The target is the protein kinase C conserved region 2 (CalB) from Pleocyemata.

Target sequence: MEDLSYSPRGDLIIALKFVPPDAVSSRKARRSRGALHVLVKEAKSLAAARPHGTADPVCKGLLLPEKGKTSKQKTSVCRKTLNPTWNHTLIFEDTSLQELTERSLELSVWDHDRLGTSQFLGGCRLNLGKGKHGGRPVEWMEAAGMEVKLWEQMLERPNLWVEGSIMLRPTMDKPIYSSSMTE

Starting minibinder sequence: GMIDVRILDENTGREFETEVDRDSLDAAAETVMEVLRENGITSFRVHAVAPADAEFVAELEAEAKRRLAAEQ

All structures and effects on binding described here are predicted by computation, and none has been measured.

## Candidate 1

Thr18Leu alters strand 2 of the starting binder, the initial template, where the threonine rests against target Thr117 and hydrogen-bonds to it. Predicted affinity falls, and the mutation is dropped. Leucine only grazes target Gly116 and Thr117, the binder shifts, and its His47 leaves target Pro175. The threonine hydroxyl probably helps position the strand.

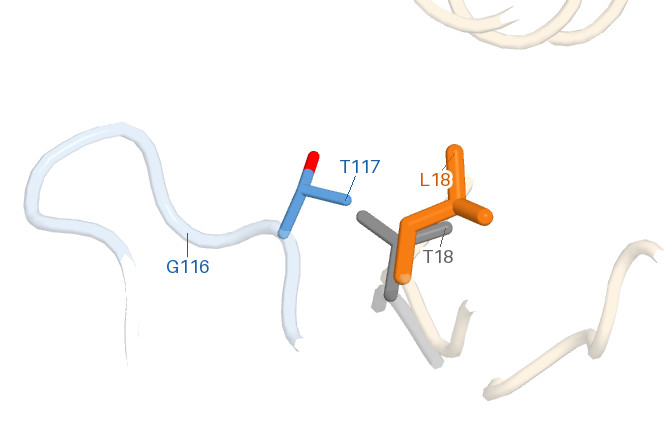
Thr18Leu near target Gly116 and Thr117, with the old side chain gray, the new one orange and target residues blue. In every panel, a dashed line is a polar contact in that particular model; only those that persist from model to model count as bonds in the text.

## Candidate 2

Pro51Lys+Ala58Lys changes helix 2, where Pro51 brushes target Leu64 and Ala58 has no stable partner. The pair is predicted to boost binding greatly and becomes the template. In a shifted pose, Lys51 forms a backbone hydrogen bond with target Glu66 and lies against Tyr177, while Lys58 meets target Ser179. Fuller engagement of these loops may explain the gain, though neither mutation can be credited alone.

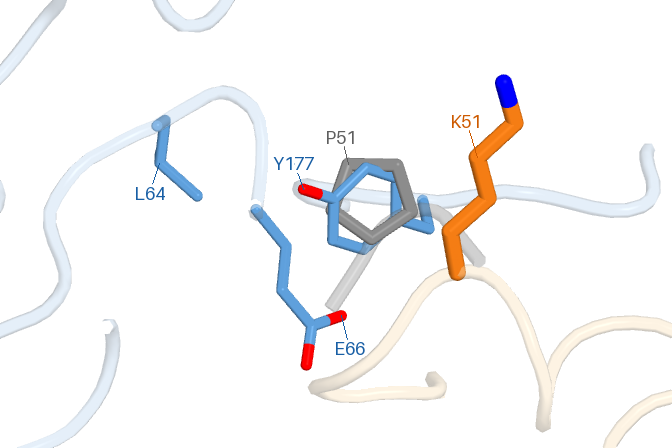
Pro51Lys with target Leu64, Glu66 and Tyr177.

## Candidate 3

Leu8Arg+Glu15Asp replaces a strand 1 leucine that skims target Asp173 and a strand 2 glutamate that pairs backbones with target Phe120. Predicted affinity is essentially unchanged, so the template stays. Arg8 hydrogen-bonds to target Thr171, with no evident net benefit. Asp15 keeps the backbone pairing, which may be why the shorter side chain is tolerated.

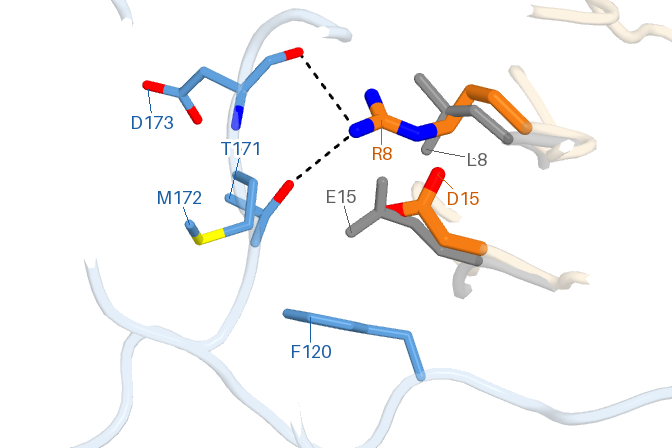
Leu8Arg+Glu15Asp with target Phe120, Thr171, Met172 and Asp173.

## Candidate 4

Arg14Leu removes a charge from strand 2, at a position in marginal contact with target Gln119. The mutation is computed to be unfavorable and is not kept. Leucine touches Gln119 just as lightly, so the contacts do not explain the loss.

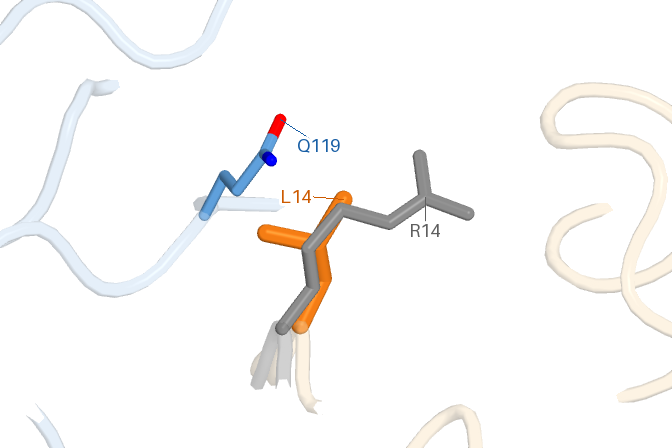
Arg14Leu beside target Gln119.

## Candidate 5

In Glu17Ile+Lys58Arg, the outgoing strand 2 glutamate forms a salt bridge with target Lys60, leans on Trp110 and pairs backbones with Ser118. The helix 2 lysine touches target Ser179. Predicted affinity falls sharply, and both mutations are discarded. No reliable binding pose emerges. Loss of the salt bridge is a plausible cause, although this candidate does not separate the two changes.

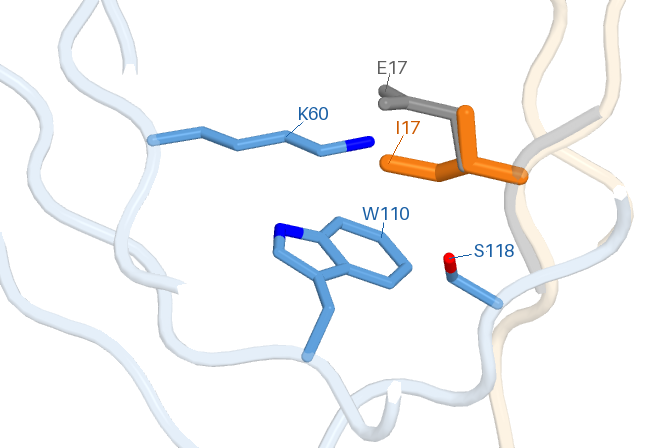
Glu17Ile overlaid on the template's pose, with target Lys60, Trp110 and Ser118.

## Candidate 6

Glu38Arg reverses the charge of a helix 1 residue that has no lasting contact with the target. It is predicted to stabilize the complex and joins the template. Arg38 settles against target Leu115. Its long side chain probably extends the interface, and its positive charge may suit nearby target Asp113.

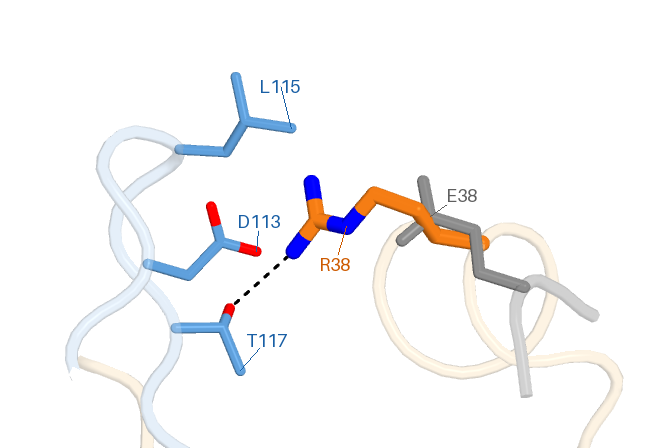
Glu38Arg with target Asp113, Leu115 and Thr117.

## Candidate 7

Glu17Met replaces the strand 2 glutamate, which in this template forms salt bridges with target Lys60 and Lys72 while contacting Trp110 and Ser118. The change is computed to be strongly unfavorable and is rejected. Methionine preserves the Trp110 packing and the Ser118 backbone bond, but the salt bridges vanish, and binder Lys58 leaves target Ser179. Packing alone apparently cannot substitute for the negative charge.

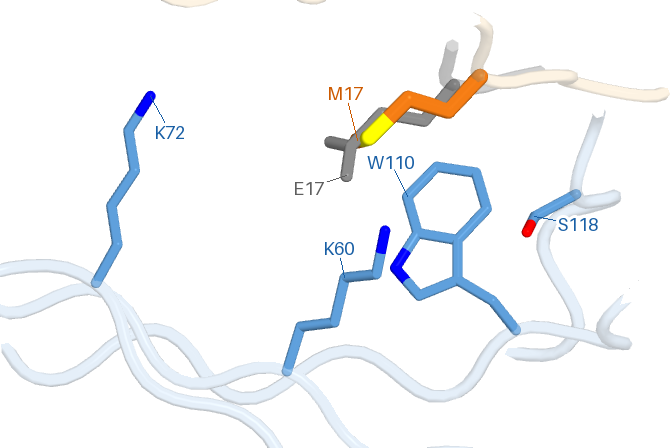
Glu17Met with target Lys60, Lys72, Trp110 and Ser118.

## Candidate 8

Arg14Lys+Glu17Arg alters two strand 2 residues, one glancing off target Gln119 and the other bridging target Lys60 and Lys72. Together they are predicted to diminish binding severely, leaving the template as it is. The binder cannot be placed with confidence. Repulsion between Arg17 and the target lysines is a likely reason, though Lys14 may contribute.

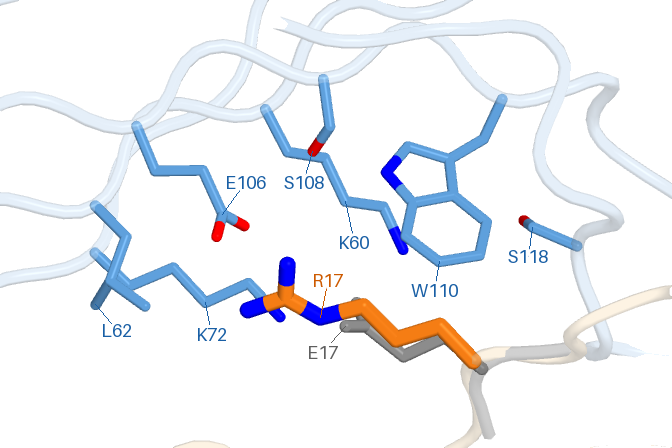
Glu17Arg overlaid on the template's pose, with target residues including Lys60, Lys72 and Trp110.

## Candidate 9

Arg38Lys+Ala50Asp changes the helix 1 arginine resting on target Leu115 and a loop alanine in faint contact with target Glu66 and Tyr177. The pair is predicted to destabilize the complex and is set aside. Lys38 finds no steady partner, while Asp50 presses against the like-charged Glu66. The lost packing, the repulsion or both could be responsible.

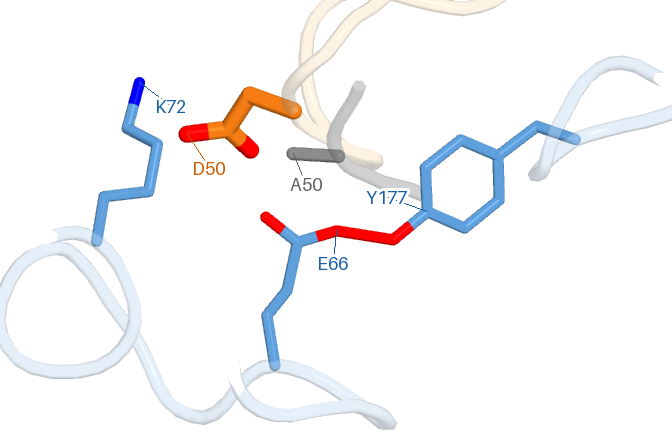
Ala50Asp with target Glu66, Lys72 and Tyr177.

## Candidate 10

Glu17Ile, now alone, puts a branched hydrocarbon in place of the carboxylate facing target Lys60 and Lys72. Predicted affinity falls steeply, and the template keeps its glutamate. Again there is no dependable pose. This mutation is thus damaging even without Lys58Arg, presumably because isoleucine cannot pair with the lysines.

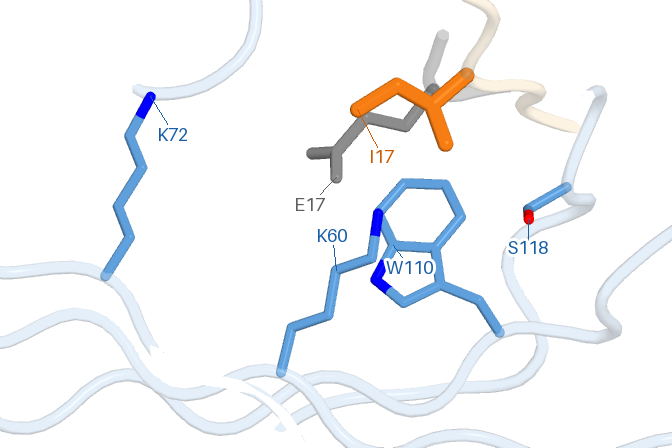
Glu17Ile with target Lys60, Lys72, Trp110 and Ser118.

## Candidate 11

Ala50Leu enlarges the loop residue that just reaches target Glu66 and Tyr177. The effect is computed to be roughly neutral, and alanine is retained. Leu50 sits against Glu66, while binder Lys58 loses contact with target Ser179, so a gain and a loss may cancel.

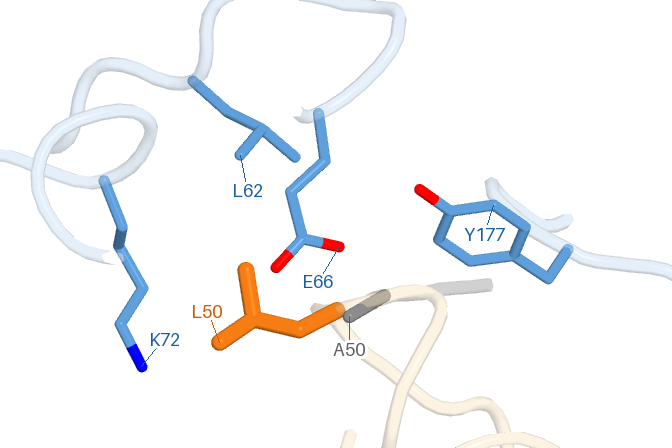
Ala50Leu with target Leu62, Glu66, Lys72 and Tyr177.

## Candidate 12

Lys51Asp exchanges the helix 2 lysine lying along target Tyr177 for a short acidic residue. This is predicted to diminish binding, so lysine stays. Asp51 makes a backbone hydrogen bond with target Glu66 but brings a negative charge close to it. The Tyr177 contact disappears, as does that of binder Lys58 with target Ser179. Repulsion and reduced packing probably both count.

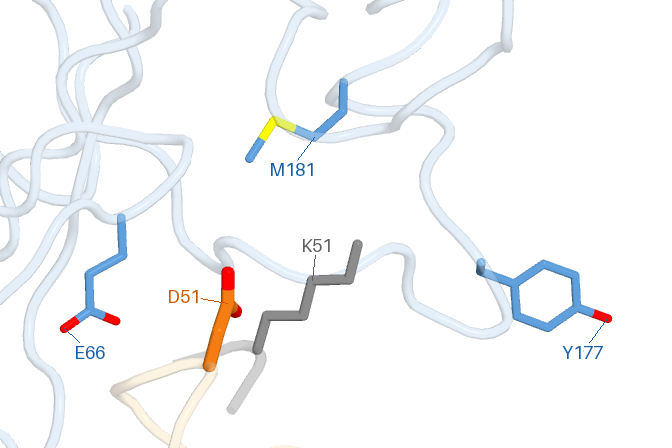
Lys51Asp with target Glu66, Tyr177 and Met181.

## Candidate 13

His47Ile alters strand 3, where the histidine rests on target Pro175. Predicted affinity falls, and the mutation is not carried forward. Isoleucine makes no persistent target contact, suggesting that the flat ring reaches the proline more readily than a branched aliphatic group does.

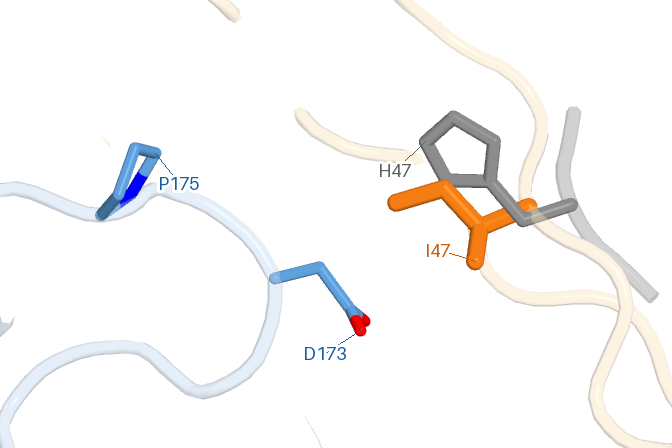
His47Ile near target Asp173 and Pro175.

## Candidate 14

Arg6Asn shortens a strand 1 residue that forms a salt bridge with target Glu106 and lies against Trp110. The change is computed to be unfavorable, and arginine remains. Asn6 loses the bridge and scarcely reaches Trp110, while binder His47 and Lys58 disengage from target Pro175 and Ser179. Both length and charge appear useful here.

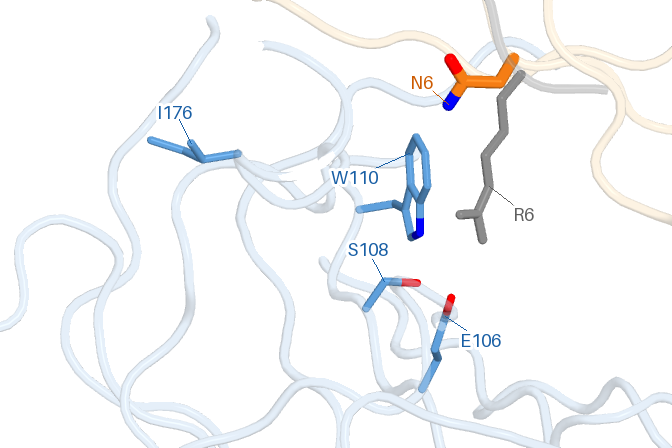
Arg6Asn with target Glu106, Ser108, Trp110 and Ile176.

## Candidate 15

Glu17Arg by itself reverses the charge paired with target Lys60 and Lys72. It is predicted to destabilize the complex greatly and is discarded. No credible pose is found. As with methionine and isoleucine, the missing carboxylate is the likely cause, here perhaps compounded by repulsion.

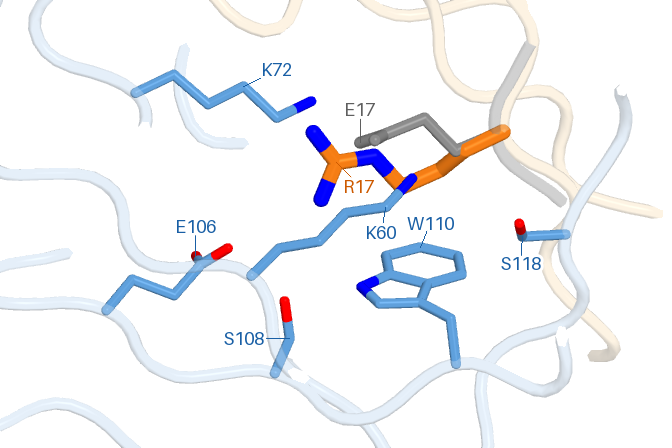
Glu17Arg overlaid on the template's pose, with target residues including Lys60, Lys72 and Ser118.

## Candidate 16

Phe16Leu removes a strand 2 aromatic ring that lies across target Thr117 and Gln119. A large fall in predicted affinity follows, and phenylalanine is kept. Leucine touches the same residues, so the contacts offer no clear explanation. The broader ring may simply cover this surface better.

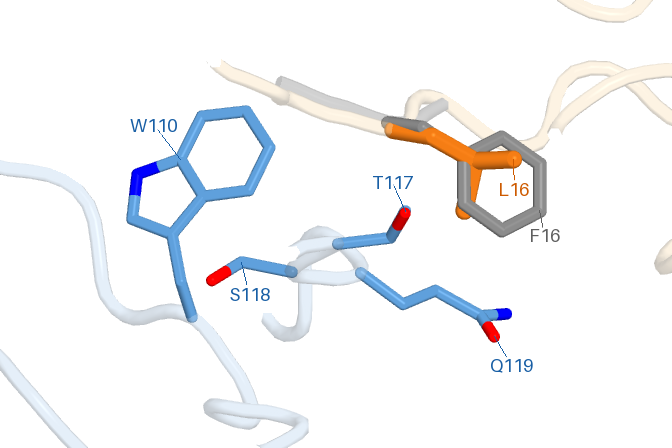
Phe16Leu with target Trp110, Thr117, Ser118 and Gln119.

## Candidate 17

Glu15Leu places a hydrophobic side chain on the strand 2 residue whose backbone bonds to that of target Phe120. Predicted affinity rises, and the mutation is adopted. Leu15 keeps that bond and nestles against target Trp110 and Phe120, while binder Leu8 closes onto target Asp173. These aromatic rings probably suit a nonpolar neighbor better than glutamate or aspartate.

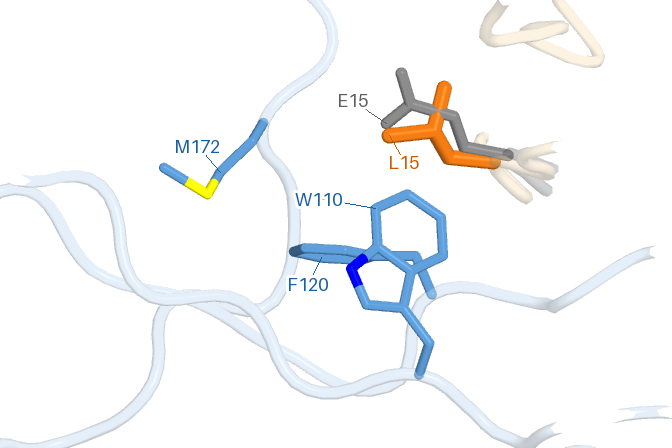
Glu15Leu with target Trp110, Phe120 and Met172.

## Final design and target preferences

The best design carries Glu15Leu+Glu38Arg+Pro51Lys+Ala58Lys. Its predicted affinity is far above that of the start, and its interface is modelled with confidence.

Final sequence: GMIDVRILDENTGRLFETEVDRDSLDAAAETVMEVLRRNGITSFRVHAVAKADAEFVKELEAEAKRRLAAEQ

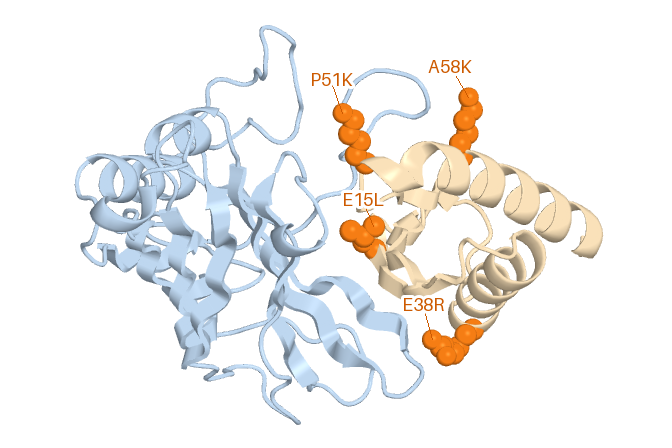
The final complex, with the target pale blue, the binder pale orange and side chains that differ from the start as orange spheres.

The predictions favor a binder whose strand 2 pairs with the target backbone at Ser118 and Phe120. That strand does best with nonpolar Leu15 against target Trp110 and Phe120, aromatic Phe16 over target Thr117 and Gln119, acidic Glu17 facing target Lys60, and Thr18 hydrogen-bonded to target Thr117.

Complementary charges surround this core in the model. Binder Arg6 pairs with target Glu106, and binder Asp4, never varied, with target Lys72. In the final complex, binder Arg38 bridges to target Asp113 and also contacts Leu115 and Thr117. Along the target's loops, the predictions favor the binder's His47 ring on Pro175 and its long Lys51 and Lys58, introduced together, at Tyr177 and Ser179.

The changes most costly to predicted binding are removing the negative charge at binder position 17 and the ring at position 16. The predictions also disfavor shortening Arg6, swapping Arg14, Thr18 or His47 for the aliphatic residues tried, and placing an acid near target Glu66, most clearly at binder position 51.